# A minibinder against a nuclear transport factor 2 family protein

A phenylalanine on one of the target's strands, close to valine, leucine and isoleucine side chains, gives this site its character: a hydrophobic stretch of sheet bordered by charged residues. The target is a nuclear transport factor 2 family protein from an Acidobacteriota bacterium, possibly a single domain of it.

Target sequence: MNEQENTKLVKRVYELFKSGDVEGFLNMFSDDVSWETPKVENTPFNGKISGKENLVNWITAYSEAEEMTVFEQDEFIAQGDKVVMLGHCETRTKVTNKNFATNLVHIIPLKTAKLRDFSNFSTPLPLKKPTLRHKLRKFQ

Starting binder: MSDFVEKAIEAVQKIFEYLENGSDDVSEESILSVVKSAVKILAKDDLSDSEFDQLYSIILKKI

The predicted pose of the binder on its target:
């Protein structure tokens, strides 16, 4: 698979997810997909998900607990059969009604034009302060 | 293999910078743990333990 085609395929995955086409989104993954995320407060999971049915369950639980108000893919880096997405999001936790913003990284291996694994790394921050501290560190 | 190594280093450097810039409250240890995991994923288990340690050491010196 060439890296340009891999990047195009990964961009389509985010388009399907953001448009709410859950069936289309899931069809982009292999049946044995492995999805690894950091442990998320207020959700009952252990940070690794195997198979499409468990992925659907995770998406459902996430959407019941969180409202994602911003989700942007800022940069894509192709590396062999993998794509790295650098992005950011803002979410509101429904139980607490608190907002947070974070940069996030997804590392996405591909096999035969399908996503095989998904690794999500994020640095959650309260929305109140992170931009000011981030700018001060950057200028120092 | 030099090309593979150089591209992997660049990708991990961007990952590190992006995560560090995204939070003042996350420890450097936590970010470096993520970097180590990212190197493992990007290497795709094609490296011996010794080759991985060498790549990771090079990456740590560059970030």
């Amino acid at each position: 698979m060439n890296e340009q085609e891999n990047t195009k395929l990964v961009k389509r995955v985010y388009e399907l997810f953001k448009s709410g086409d859950v069936e289309g989104f899931l069809n982009m993954f292999s049946d044995d997909v492995s999805w690894e995320t950091p442990k998320v407060e207020n959700t009952p999971f252990n940070g690794k998900i195997s198979g499409k049915e468990n992925l659907v369950n995770w998406i459902t639980a996430y959407s019941e607990a969180e409202e994602m108000t911003v989700f942007e893919q800022d940069e894509f880096i192709a590396q062999g059969d993998k794509v790295v997405m650098l992005g950011h999001c803002e979410t509101r936790t429904k139980v607490t009604n608190k907002n947070f913003a974070t940069n996030l990284v997804h590392i996405i291996p591909l096999k035969t034009a399908k996503l095989r694994d998904f690794s999500n790394f994020s640095t959650p921050l309260p929305l109140k302060k992170p931009t000011l501290r981030h700018k001060l560190r950057k200028f120092q | 293999m030099s090309d593979f190594v150089e591209k992997a280093i660049e990708a991990v450097q961007k990952i590190f910078e992006y995560l560090e810039n995204g939070s003042d409250d996350v420890s450097e240890e936590s970010i470096l743990s993520v970097v180590k995991s990212a190197v493992k994923i990007l290497a795709k288990d094609d490296l011996s333990d010794s080759e991985f340690d060498q790549l990771y050491s090079i990456i740590l010196k560059k970030i």

The 63-residue binder began with helix 1 lying across target I77, V84, L86 and V105, and helix 2 against target F121 and I107. All structures and binding outcomes here were computational predictions, and none was measured. Substitutions are always in the binder, and each mutant was compared with the working design, the best up to that point.

## Mutant 1

A to V at position 8 and N to K at position 21 together ranked better. In helix 1, V8 rested against target Q79, which alanine had only grazed, while K21 found no stable partner. Binder K7 also gained a salt bridge to target E3. The fuller contact at position 8 may have helped, but neither substitution was tested alone. Both entered the working design.

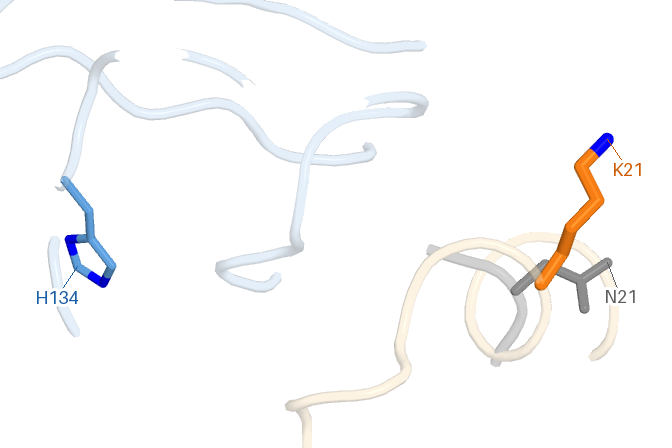
N to K at position 21 near target H134, with the old side chain gray, the new one orange and target residues blue. These views use one predicted model apiece and draw its polar contacts as dashes; a bond that most other predictions lack is treated as absent in the text.

## Mutant 2

Y to E at position 18 was far inferior by the score. The helix 1 tyrosine had covered target L86, G87 and N103 and hydrogen-bonded to D74. With glutamate, the binder could not be placed reliably. Removing the ring while putting a negative charge beside target D74 was probably costly on both counts.

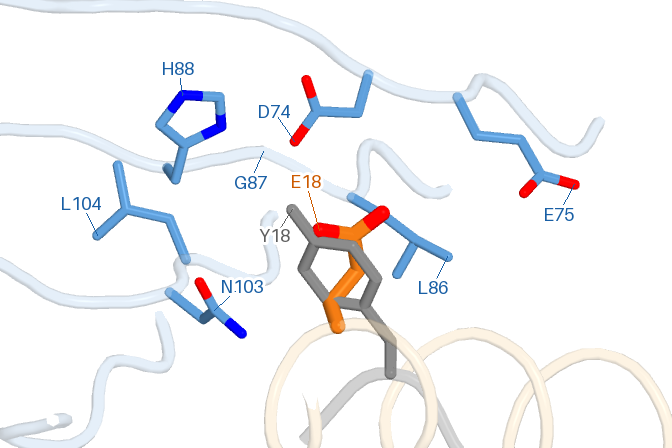
Y to E at position 18, overlaid on the earlier pose, with target D74, L86, G87 and N103.

## Mutant 3

With V to L at position 26 and A to D at position 38, the modelled interaction got much weaker. The loop residue at 26 lost its hold on target T123 and P124, and D38 in helix 2 brought a carboxylate against hydrophobic target I107. The binder shifted, and its S37 and I41 came off target F121. Either substitution could have been responsible.

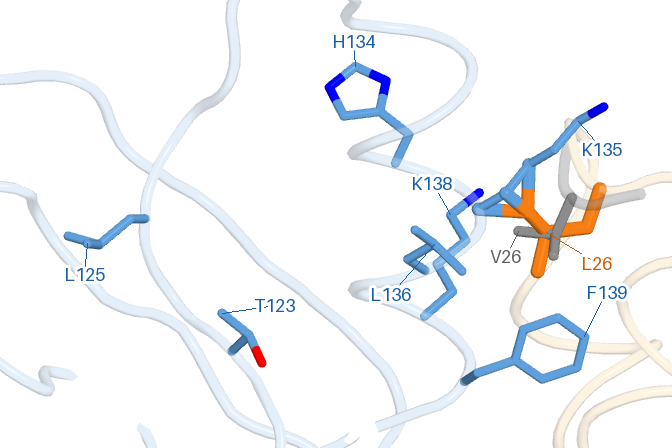
V to L at position 26, with target T123, L125 and L136.

## Mutant 4

V to I at position 34 ranked better and was kept. This helix 2 residue stayed on target F121 and now reached target V40 too, so the extra carbon probably filled spare hydrophobic space. Farther away, binder D45 formed a salt bridge with target K111.

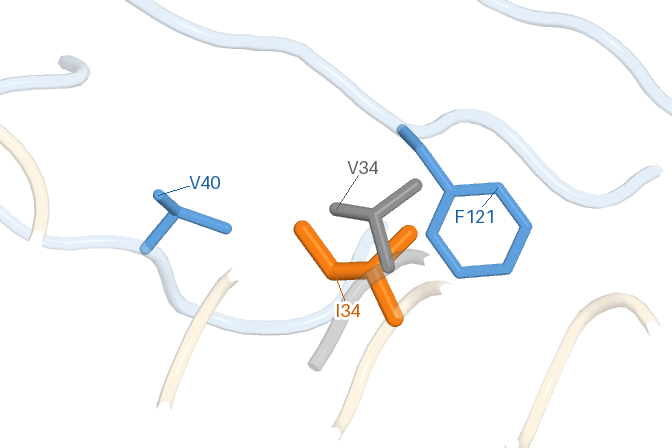
V to I at position 34, with target V40 and F121.

## Mutant 5

The modelled interaction got stronger with G to R at position 22. Glycine in helix 1 had only skimmed the target, whereas arginine hydrogen-bonded to target H88 and N103. Reaching this polar rim apparently outweighed the loss of some contacts from binder Y18 and L19. R22 joined the working design.

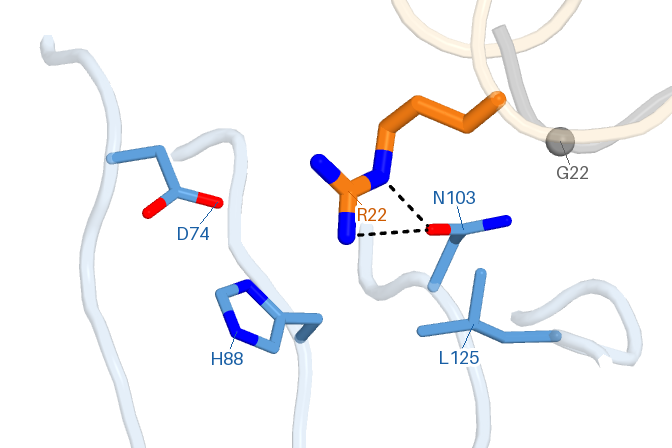
G to R at position 22, the old binder overlaid on the new pose, with target D74, H88 and N103.

## Mutant 6

Y to F at position 18 left the ranking about level. Phenylalanine gave up the hydrogen bonds to target D74 and the G87 backbone, but still covered L86 and G87 and also touched N103. The hydroxyl therefore seemed dispensable. The working design retained tyrosine.

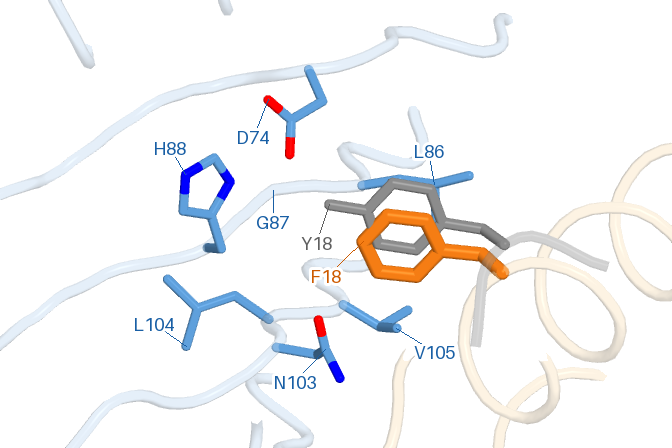
Y to F at position 18, with target D74, L86, G87 and N103.

## Mutant 7

Y to A at position 18 was inferior by the score. Alanine scarcely reached target L86 and N103, and a new salt bridge from binder R22 to target D74 did not make up the difference. Together with the phenylalanine result, this pointed to the ring as the useful part.

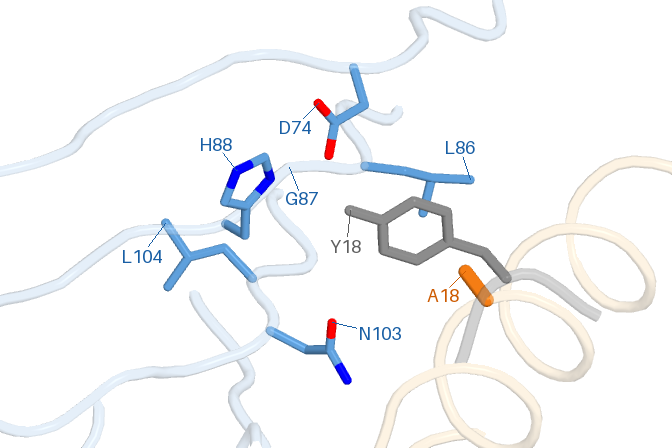
Y to A at position 18, with target D74, L86 and N103.

## Mutant 8

L to N at position 19, R to T at position 22, D to N at position 25 and V to A at position 26 ranked far worse as a set. No dependable pose emerged. Previously L19 had met target V105, R22 had bonded to target H88 and N103, and V26 had lain against target T123 and P124; D25 had no regular partner. Making those contacting residues shorter or more polar all at once probably removed too much, though no single one could be blamed.

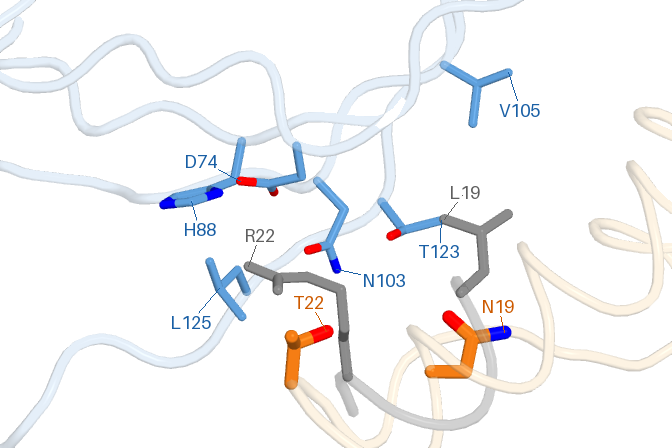
R to T at position 22 and L to N at position 19, overlaid on the earlier pose, with target H88, N103 and V105.

## Mutant 9

Combining I to Y at position 34 with I to V at position 41 made the modelled interaction much weaker. Y34 left target F121, touching V40 and T123 and hydrogen-bonding to the S122 backbone. V41 kept target I107 and F121 and added S119, but binder V26 and L42 each lost a contact. A bulky ring may have fitted helix 2 poorly, although the smaller valine could also have contributed.

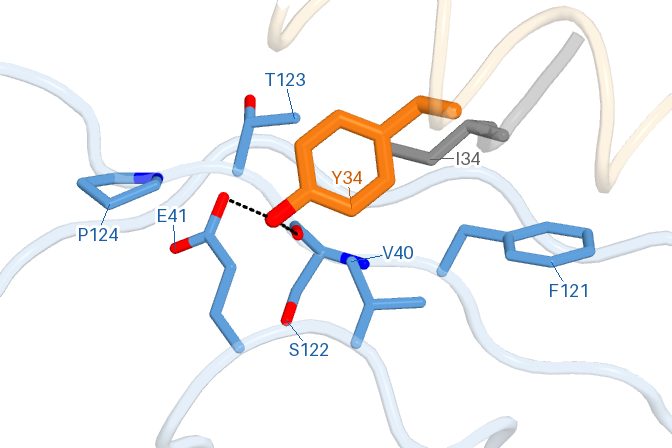
I to Y at position 34, with target V40, F121, S122 and T123.

## Mutant 10

S to E at position 30 scored much the same and was not adopted. Neither side chain at this helix 2 position engaged the target consistently. Binder D24 gained a backbone hydrogen bond to target P124, without evident benefit.

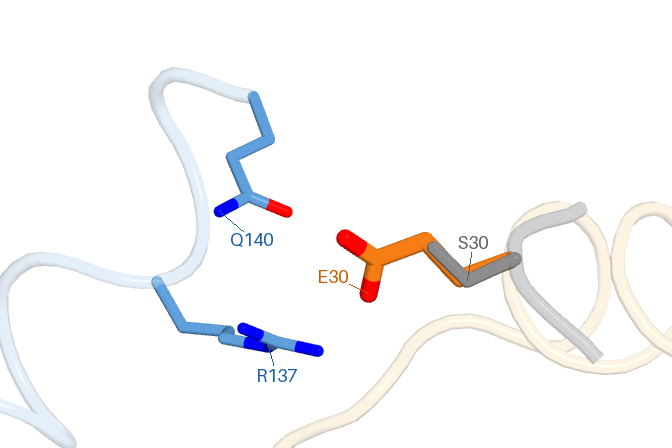
S to E at position 30, with target R137 and Q140.

## Mutant 11

Y to F at position 18, V to T at position 26, S to E at position 30 and F to I at position 52 were jointly superior by the score. F18 exchanged the tyrosine's hydrogen bonds for contact with target N103 and V105, while binder R22 formed a salt bridge with target D74. T26 kept target T123 but released P124, whose backbone now bonded to binder D24. E30 and, in helix 3, I52 had no lasting target contacts.

F18 and E30 had each been neutral alone, so the gain may have come from the other two or from the combination; the contacts did not settle it. All four were carried forward.

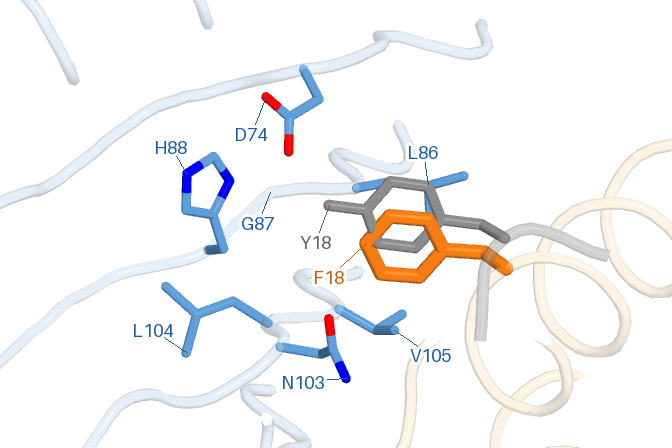
Y to F at position 18, with target L86, G87, N103 and V105.

## Mutant 12

K to R at position 14 with F to Y at position 18 made little difference to the ranking. In helix 1, arginine reproduced lysine's salt bridge to target E75 and its contact with I77. Tyrosine regained its hydrogen bond to target D74 as binder R22 lost its salt bridge there, perhaps an even trade. The working design was unchanged.

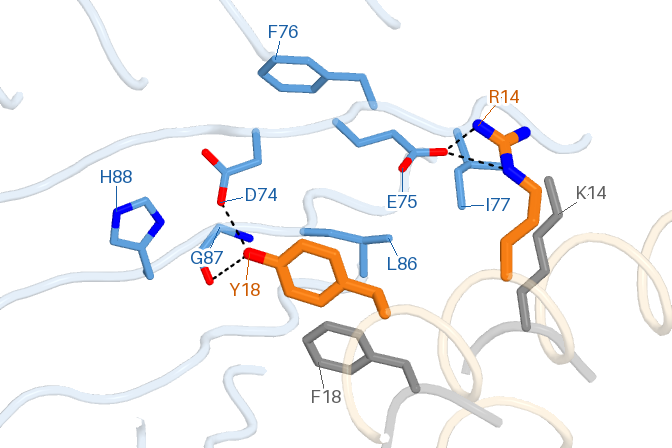
F to Y at position 18 and K to R at position 14, with target D74, E75, I77 and L86.

## Mutant 13

The pair L to M at position 19 and R to K at position 22 ranked worse. Methionine preserved contact with target V105 and T123. Lysine lay against target N103 and L125 but lacked arginine's salt bridge to D74 and hydrogen bond to N103. Binder D24 also detached from target P124 and L125. These losses offered a plausible explanation, without separating the two substitutions.

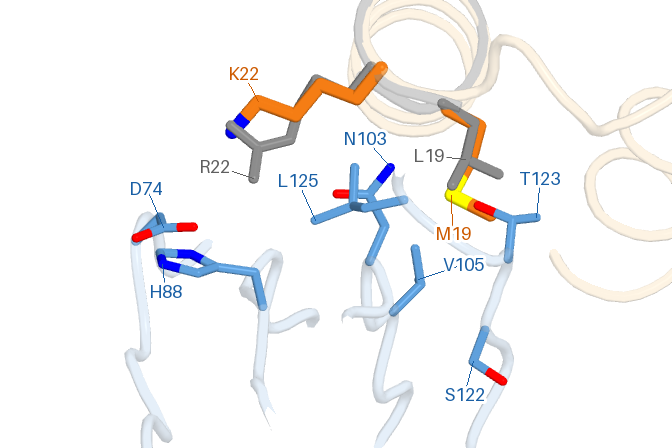
R to K at position 22 and L to M at position 19, with target D74, N103, V105 and T123.

## Mutant 14

The modelled interaction got weaker with L to E at position 42. Leucine in helix 2 had nestled against target K82 and I107. Glutamate made only a backbone hydrogen bond to K82, with no salt bridge, and binder V8 lost target Q79. Despite the nearby lysine, this spot appeared to favor a hydrophobic side chain.

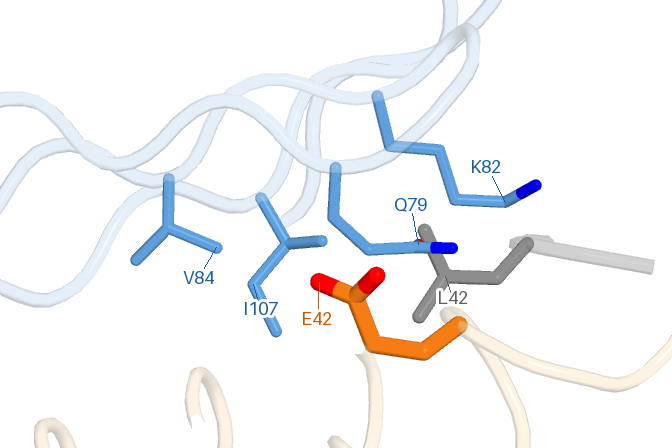
L to E at position 42, with target Q79, K82, V84 and I107.

## Mutant 15

R to Y at position 22 and D to E at position 24 ranked about even with the working design, which stayed in place. Y22 lost the salt bridge to target D74 but made a backbone hydrogen bond to N103 and reached L136 and F139. In the loop, E24 retained only target P126. The new hydrophobic contacts may have offset the losses, suggesting that arginine was not the only option at 22.

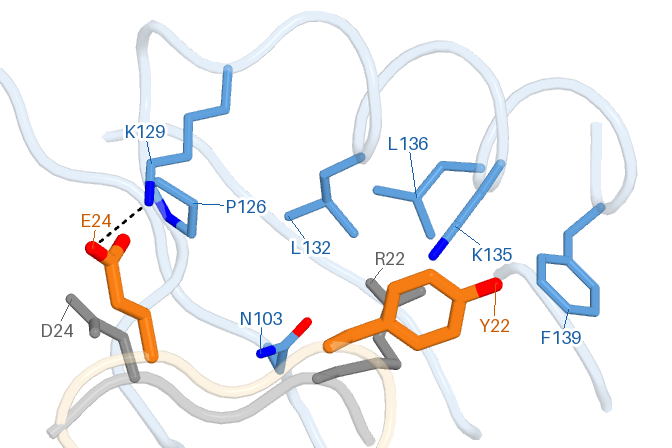
R to Y at position 22 and D to E at position 24, with target N103, P126, L136 and F139.

## Mutant 16

L to G at position 19 was inferior by the score. Contact with target V105 and T123 vanished, and binder D24 lost target P124 and L125. Glycine probably left a hydrophobic gap and may also have loosened helix 1 ahead of the loop.

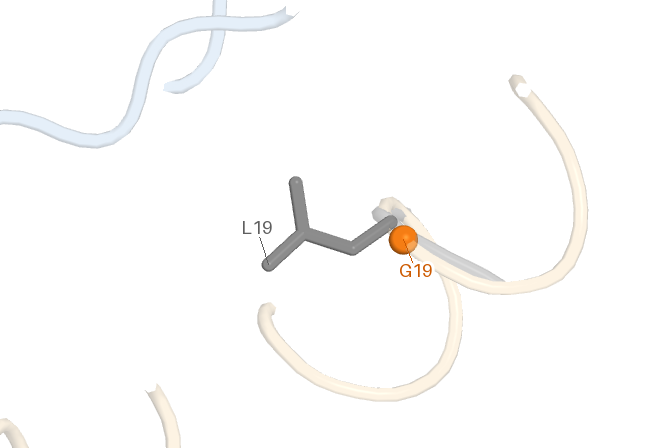
L to G at position 19, the old binder overlaid on the new pose, with no target residue near enough to draw.

## What this target wants from a binder

Mutant 11 was the best overall, ranking far better than the start, with a confidently predicted interface. It carried V8, F18, K21, R22, T26, E30, I34 and I52.

Final binder: MSDFVEKVIEAVQKIFEFLEKRSDDTSEEEILSIVKSAVKILAKDDLSDSEIDQLYSIILKKI

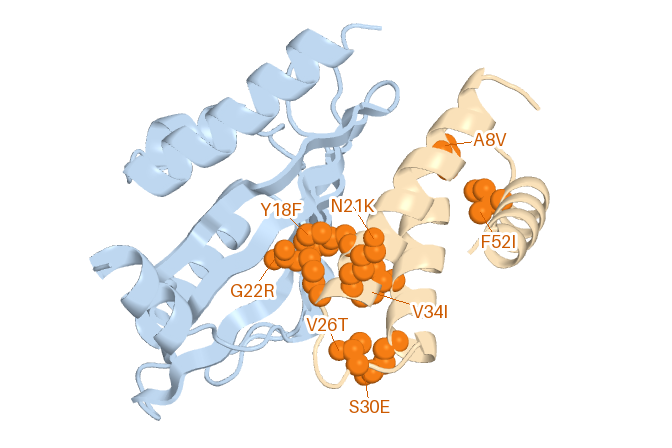
The final complex, with the target pale blue, the binder pale orange and side chains differing from the start as orange spheres.

On binder helix 1, the predictions favor an aromatic ring at 18, either F or Y, over target L86 and G87, with hydrophobic I15 and L19 covering target V105. On helix 2 they favor isoleucine at 34 against target F121 and leucine at 42 against target K82 and I107. Binder I41 also lies on F121 and I107, though it was never changed alone.

Around that core, the predictions support a positive residue at binder position 14 for target E75 and a long side chain at 22, with arginine reaching target D74 and N103. Tyrosine at 22 held level when paired with E24.

They disfavor alanine or glutamate at 18, glycine at 19 and glutamate at 42. Aspartate at 38, leucine at 26, tyrosine at 34 and lysine at 22 also merit caution, although each fared poorly only in combination.